Scientist: The target is a serine protease from Flavobacteriaceae, possibly just one domain of it: MKMRLLNVVPVLFVLFLSSCTTDTLEELPIVEADNIVLLESEILEIVNDHRTSLDMNKLLYSTVAYKYANIHTDYMISKGSLSHDNFSSRASSIASEEDVELVAENVAKNYDTAEGAFEGWYNSVNHRKTMEGDFTHTAVSVKKDQNGNFYFTQLFYRK

The starting binder is a nanobody, numbered sequentially along its chain: QVQLVESGGGLVRTGGSLRLSCAASGSISSTSFMKWYRQAPGLQREWIATITSSGYVRYASSVEGRFTGSRENEETVYLYLNNLEPEDTAVYYCEVSNVLTQTSYWGQGTQVTVSS

Structure prediction before any mutation:
């Protein structure tokens, strides 16, 4: 009974190595979800309509703010919860790219319309004050998680 | 380059109705918004409605419930003015805006006059 020198130990050892390789897989980078560009544009427009109704300046779109808003939206999706985690780092990164004086952030989830998200922020004193703040630039990130829940980040800065 | 033409203004008595239209001469991006403003004599221009490419309409509180916006197609929107009051007397303007490209185009306006 020596015809099968296929030692189960070598095959199991390869399988164990495959399992160990799987166990040693790093936490993959946060998965980038797809942007809902229409909602992003609608929210920015609604915020600017609101500011105009108060005789305030319209905010300019910023690709730099959009970059960091997207990073944060993907982070919140990965956690399944709202957060301002790493806000100081985002603010410092924006400042290094744009030489800004002030940065602020609004986050939301579980709205499925731009009007709903805006009203959610408007009805919160602190979020409303952020939308009405002395800023010059903004960007909105809207993404959907695997369960169909929308996550929202709006970054604001004064240049 | 986009040109906008408003029409449908006129003289109407209190309680009357008008339909304004705004037509664009050119392609409008799906991320562009067609908006209605008005400017009464001596006052600042007032935003009154925003119409998305999907036809969703947002209104200023001053006109909500009396005015109705709609989109016929990508280049034409309407504003139905109902239960008009003398305070609605203004030049009504259409704007096409795109915040991503930072573009804004204005029409020349159409006069609405509401008499007692």
């Amino acid at each position: 009974m020596k015809m099968r020198l296929l030692n189960v130990v070598p095959v199991l050892f390869v399988l164990f190595l495959s399992s160990c390789t799987t166990d040693t897989l790093e936490e993959l980078p946060i998965v980038e979800a797809d942007n809902i560009v229409l909602l992003e544009s609608e929210i920015l427009e609604i915020v600017n309509d609101h500011r105009t109704s108060l005789d305030m300046n319209k905010l300019l779109y910023s690709t730099v703010a959009y970059k960091y808003a997207n990073i944060h939206t993907d982070y919140m999706i990965s956690k399944g919860s709202l957060s301002h985690d790493n806000f100081s780092s985002r603010a410092s990164s924006i400042a290094s790219e744009e030489d800004v004086e002030l940065v602020a952030e609004n986050v939301a989830k579980n709205y499925d319309t731009a009007e709903g998200a805006f009203e959610g922020w408007y009805n919160s004193v602190n979020h409303r004050k952020t939308m009405e703040g002395d800023f010059t630039h903004t960007a909105v990130s809207v993404k959907k998680d695997q369960n169909g829940n929308f996550y929202f980040t709006q970054l604001f800065y004064r240049k | 380059q986009v040109q906008l033409v408003e029409s449908g203004g006129g003289l109407v008595r209190t309680g009357g109705s008008l339909r304004l239209s705004c037509a664009a001469s050119g392609s409008i991006s799906s991320t562009s918004f067609m908006k209605w403003y008005r400017q009464a004599p001596g006052l600042q221009r007032e935003w009154i409605a925003t119409i998305t490419s999907s036809g969703y309409v947002r209104y200023a509180s001053s006109v909500e419930g009396r005015f109705t916006g709609s989109r016929e197609n990508e280049e034409t929107v309407y504003l139905y003015l109902n239960n008009l009051e003398p305070e609605d007397t203004a030049v009504y303007y259409c704007e096409v805006s795109n915040v991503l490209t930072q573009t804004s185009y204005w029409g020349q306006g159409t006069q609405v006059t509401v008499s007692s």

How does it sit?

Colleague: Mainly against an acidic target helix. The binder's Phe33 rests on Ser41, Glu42 and Glu45 there, while its Lys35 forms salt bridges with Glu45 and Asp49. CDR2 reaches the target's Ile46 and Glu115, and CDR3 meets Leu44 and a loop bearing Lys58 and Tyr61. All structures and shifts in binding here come from computation, not measurement.

Scientist: What does K35H do? That CDR1 lysine pairs with the two target acids but also lies near the target's Lys58.

Colleague: Predicted binding is greatly reduced, and no reliable pose emerges. Histidine is shorter and mostly neutral, so it probably cannot sustain the salt bridges.

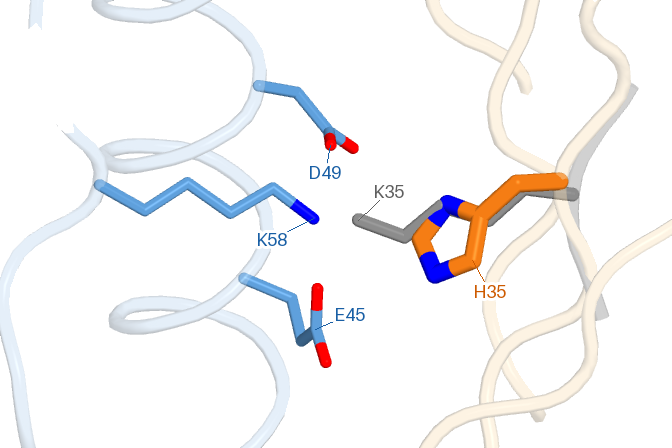
K35H beside the target's Glu45, Asp49 and Lys58, with the old side chain gray, the new one orange and target residues blue. Each close-up shows one of several predicted models, with close polar atoms joined by dashes; only those that persist from model to model count as bonds in the text.

Scientist: And V57T in CDR2, where valine has no lasting contact with the target?

Colleague: It reduces predicted binding. Threonine makes no lasting contact either, although the binder's Ser54 gains a hydrogen bond to the target's Glu42, and its Arg58 meets the target's Phe118. These contacts don't explain the loss.

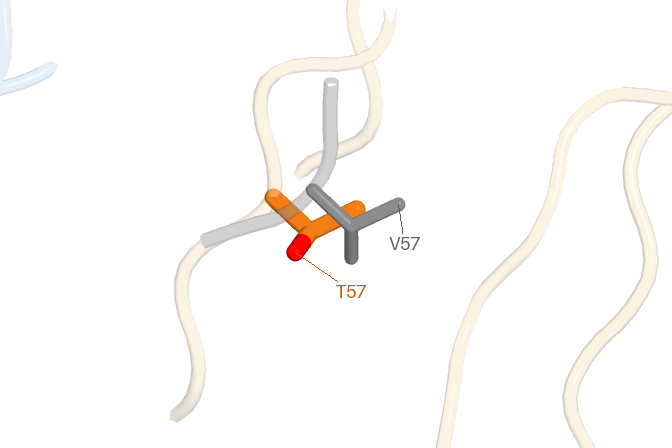
V57T, with no target residue near enough to be drawn.

Scientist: Leu100 in CDR3 lies against the target's Tyr61. What about L100D?

Colleague: Predicted binding is sharply reduced, and the binder's placement becomes uncertain. A short, charged side chain is probably a poor substitute for leucine against an aromatic ring.

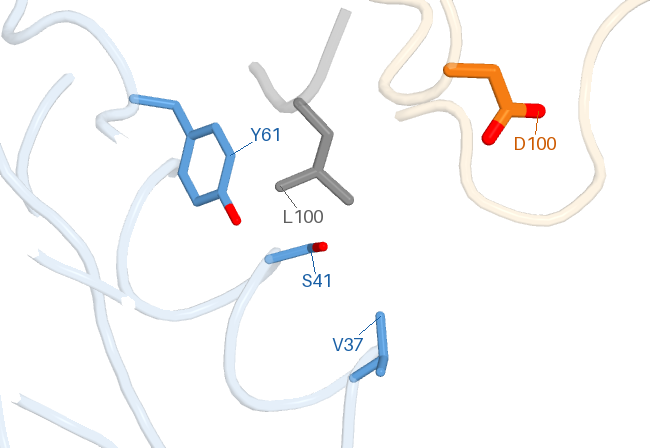
L100D laid onto the parent's pose, with the target's Val37, Ser41 and Tyr61.

Scientist: The next step combines Y56F and Q102E. Tyr56 rests on the target's Glu115, and Gln102 grazes its Tyr61.

Colleague: Together they leave predicted binding much reduced, with no dependable pose. One removes a hydroxyl near an acid and the other adds a negative charge, but their effects can't be separated.

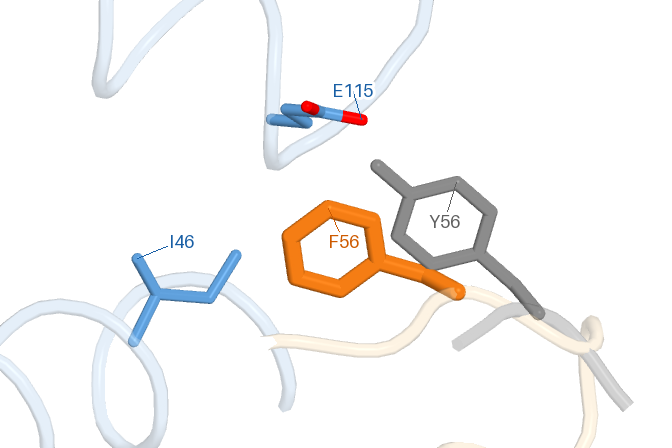
Y56F with the target's Ile46 and Glu115.

Scientist: What about S30Y in CDR1, where serine only brushes the target's Leu38?

Colleague: Predicted binding is essentially unchanged, so the parent sequence stays. The ring settles on Leu38, and the binder's Gln102 gains a hydrogen bond to the backbone of the target's Tyr61. There seems to be room for bulk, but extra contact alone brings no gain.

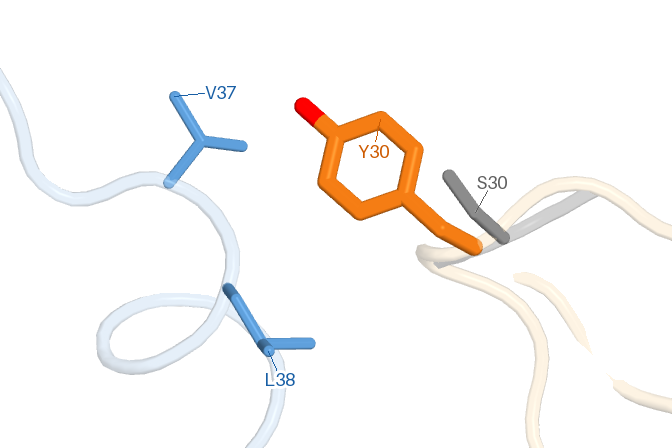
S30Y with the target's Val37 and Leu38.

Scientist: How does K35R fare, with arginine replacing the lysine that bridges the target's Glu45 and Asp49?

Colleague: There is a large reduction in predicted binding, and no convincing pose. Positive charge alone apparently isn't enough. Arginine's broad, flat end may not fit where lysine's compact amine does.

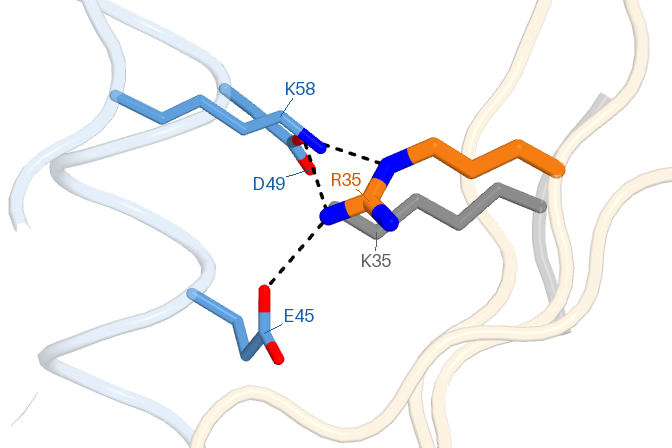
K35R with the target's Glu45, Asp49 and Lys58.

Scientist: And L100V with Q102D? Leu100 leans on the target's Tyr61, which Gln102 just reaches.

Colleague: The pair reduces predicted binding and leaves the pose unresolved. Valine is hydrophobic but may be too short for Tyr61, though this step can't single out either change.

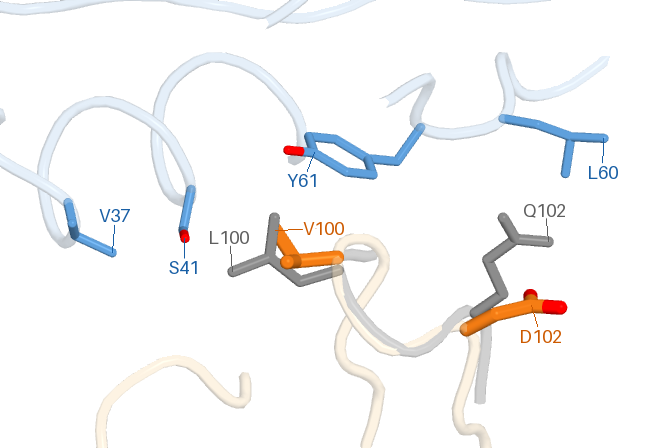
L100V and Q102D with the target's Val37, Ser41, Leu60 and Tyr61.

Scientist: Ser53 in CDR2 has no consistent partner on the target. What happens with S53M?

Colleague: Predicted binding is reduced, with no trustworthy pose. No serine contact is at stake, so the cause is unclear.

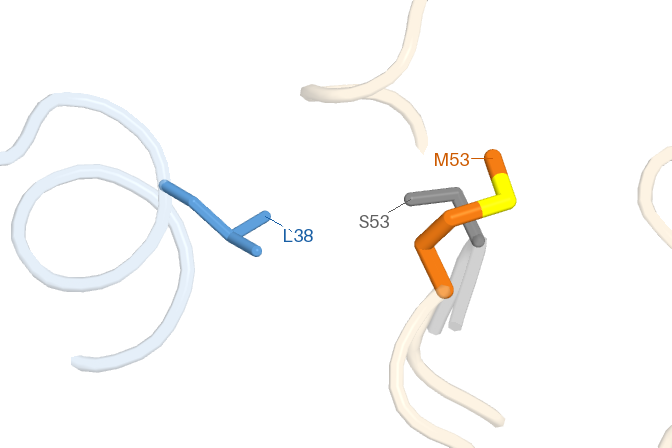
S53M with the target's Leu38.

Scientist: What about K35N, putting an amide in place of the lysine paired with the target's two acids?

Colleague: Predicted binding is again heavily reduced, without a settled pose. Asparagine has neither the reach nor the charge. Taken with histidine and arginine, this suggests the site needs lysine's particular length, shape and charge.

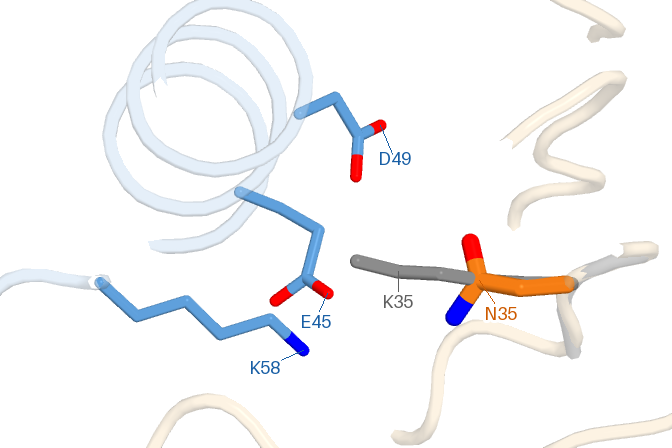
K35N laid onto the parent's pose, with the target's Glu45, Asp49 and Lys58.

Scientist: Now S32D with Q102D. Ser32 in CDR1 has no regular target contact, and Gln102 skims the target's Tyr61.

Colleague: Predicted binding is improved, and both changes enter the parent sequence. Asp32 still has no steady partner, while Asp102 brushes the target's Leu60. The binder's Val99 now lies against the target's Glu45 and hydrogen-bonds to it through its own backbone. CDR3 may be seated better, but neither change can take the credit alone.

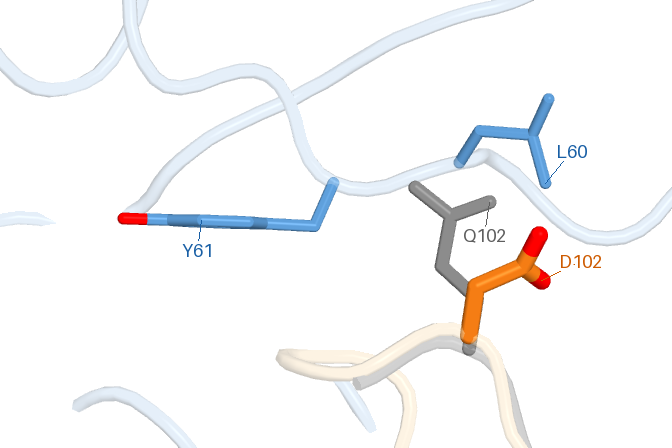
Q102D with the target's Leu60 and Tyr61.

Scientist: Val99 now rests on the target's Leu44 and Glu45, with that backbone bond. What does V99L do?

Colleague: It greatly reduces predicted binding, and no clear pose remains. The spot is probably snug, so a longer side chain could push the loop off the helix.

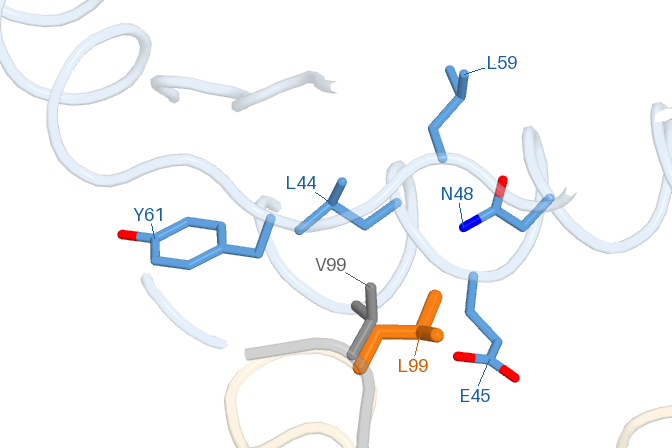
V99L with the target's Leu44, Glu45, Asn48, Leu59 and Tyr61.

Scientist: And S53L? In this parent sequence, Ser53 just grazes the target's Leu38.

Colleague: This improves predicted binding and is carried forward. Leucine itself only brushes Leu38 and Glu42, but the binder's Thr52 and Ser54 gain hydrogen bonds to Glu42, and its Tyr56 meets the target's Ile46. Meanwhile, the binder's Thr31 leaves Ser41, its Arg58 leaves Ile46, and its Glu95 loses a salt bridge to the target's Lys58. CDR2 seems to reseat. Methionine reduced predicted binding in the earlier parent, so shape or context probably matters beyond hydrophobicity.

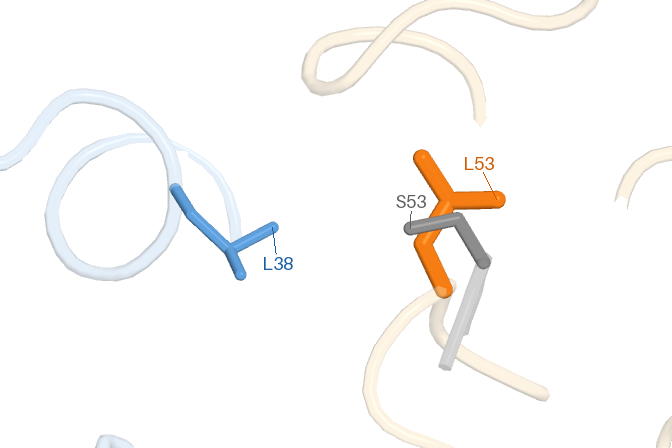
S53L with the target's Leu38.

Scientist: What of S30N with Y56K? Ser30 skims the target's Val37, Leu38 and Ser41, and Tyr56 lies on its Ile46 and Glu115.

Colleague: Predicted binding is strongly reduced. Asn30 only grazes Leu38, and Lys56 hardly reaches Glu115 despite their opposite charges. The binder's Thr52 and Ser54 lose their hydrogen bonds to Glu42, and its Arg58 loses one to the target's His50. Removing the ring may unsettle CDR2, though Asn30 could contribute.

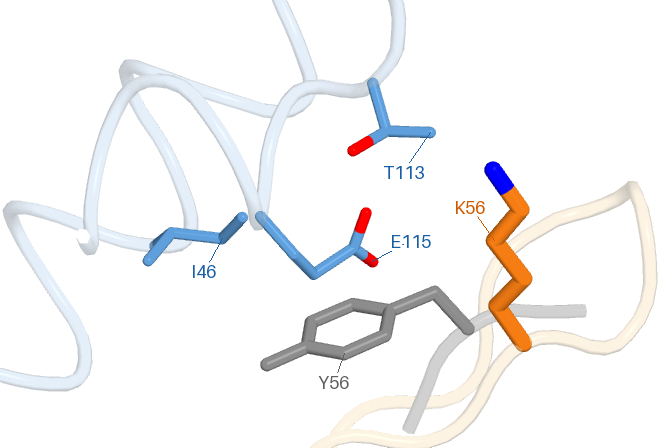
Y56K with the target's Ile46, Thr113 and Glu115.

Scientist: Then S54Q with R58S? Ser54 hydrogen-bonds to the target's Glu42, while Arg58 bonds to its His50 and rests against His50 and Phe118.

Colleague: The reduction in predicted binding is large, and the pose is uncertain. Serine can't span arginine's distance, and glutamine may be too long for the bond to Glu42. Either could be responsible.

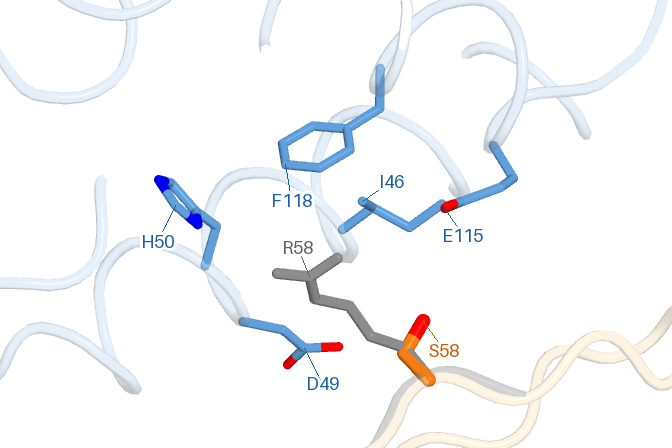
R58S laid onto the parent's pose, with the target's Ile46, Asp49, His50, Glu115 and Phe118.

Scientist: Thr31 in CDR1 lightly touches the target's Val37 and Ser41. How about T31R?

Colleague: Predicted binding ends up much reduced. Arginine lies against Val37, and the binder's Ser97 gains a hydrogen bond to the target's Glu45. However, the binder's Arg58 loses its bond to His50, its Val99 stops packing against Glu45, and its Asp102 loses a salt bridge that the parent sequence makes with the target's Lys58. The added bulk may tilt the whole binder.

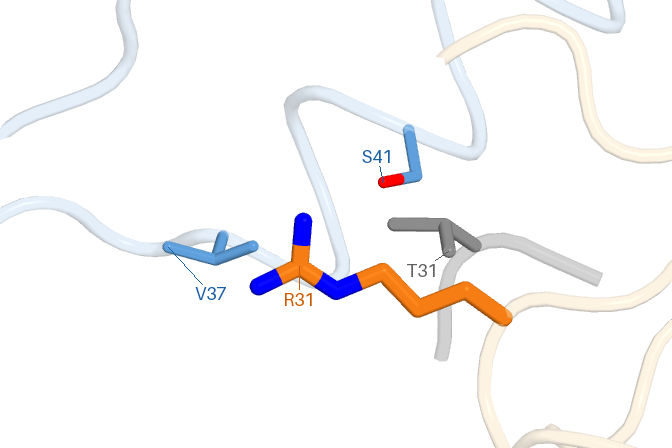
T31R with the target's Val37 and Ser41.

Scientist: What does S30L do, given serine's slight contact with the target's Val37, Leu38 and Ser41?

Colleague: Predicted binding is improved, and the change joins the parent sequence. Leucine nestles against Leu38, a natural hydrophobic pairing. Tyrosine reached it without benefit in the starting design, so the gain may depend on leucine's shape or on the intervening changes.

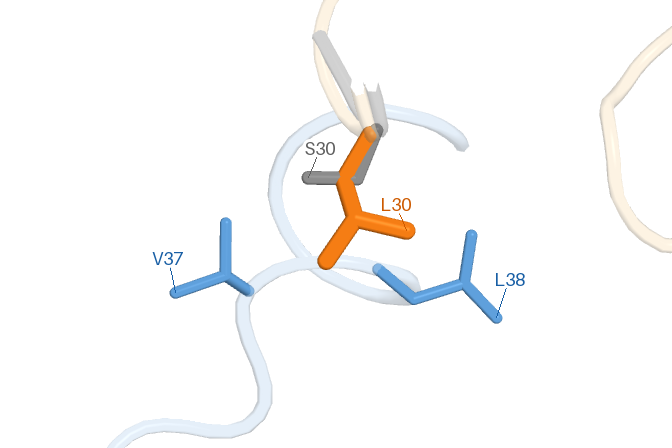
S30L with the target's Val37 and Leu38.

Scientist: And L30N with L53N? Leu30 sits on the target's Leu38, and Leu53 brushes its Leu38 and Glu42.

Colleague: Predicted binding is markedly reduced. Asn30 still meets Leu38, but Asn53 has no lasting contact, and the binder's Thr52 loses its hydrogen bond to Glu42. Polar amides probably suit this hydrophobic patch less well, though their separate shares are unknown.

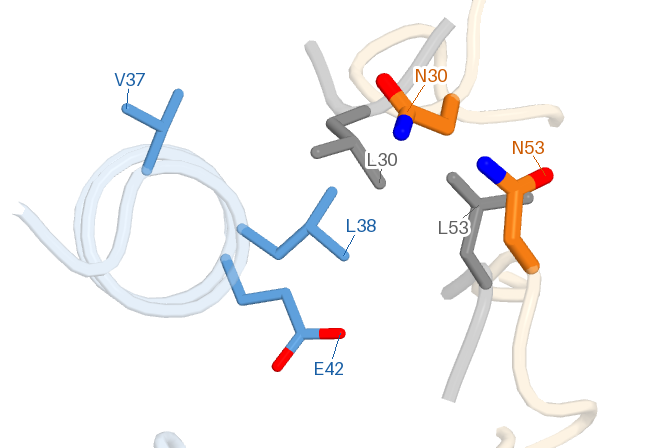
L30N and L53N with the target's Val37, Leu38 and Glu42.

Scientist: Which design comes out best overall?

Colleague: The one carrying S30L, S32D, S53L and Q102D. Its modelled interface is confident, and predicted binding is greatly improved over the start: QVQLVESGGGLVRTGGSLRLSCAASGSISLTDFMKWYRQAPGLQREWIATITLSGYVRYASSVEGRFTGSRENEETVYLYLNNLEPEDTAVYYCEVSNVLTDTSYWGQGTQVTVSS

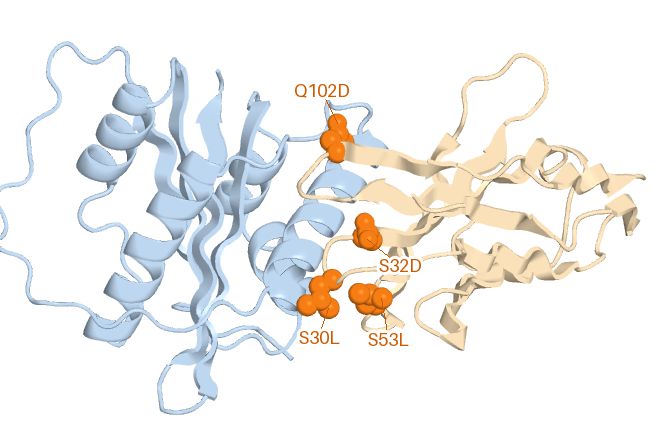
The final complex, with the target pale blue, the binder pale orange and side chains that differ from the start as orange spheres.

Scientist: So what does this target want from a binder?

Colleague: The predictions favor a close fit to its acidic helix. At the center, the binder's Lys35 pairs with the target's Glu45 and Asp49, flanked by the binder's Phe33, Trp47 and Thr50. Small hydroxyl side chains at binder positions 52 and 54 bond to the target's Glu42. The binder's Tyr56 covers Ile46 and Glu115, and its long Arg58 reaches His50 and Phe118.

Around that center, they favor a compact valine at 99 against the target's Leu44 and Glu45, leucine at 100 on its Tyr61, and leucines at 30 and 53 near its Leu38. Aspartate at 102 pairs with the target's Lys58, though its benefit appears only together with Asp32.

They argue against replacing Lys35, even with arginine, lengthening Val99, putting aspartate at 100 or arginine at 31, and making 30 and 53 both polar. Even the mild V57T, with no steady target contact, reduces predicted binding, so a conservative change cannot be assumed harmless.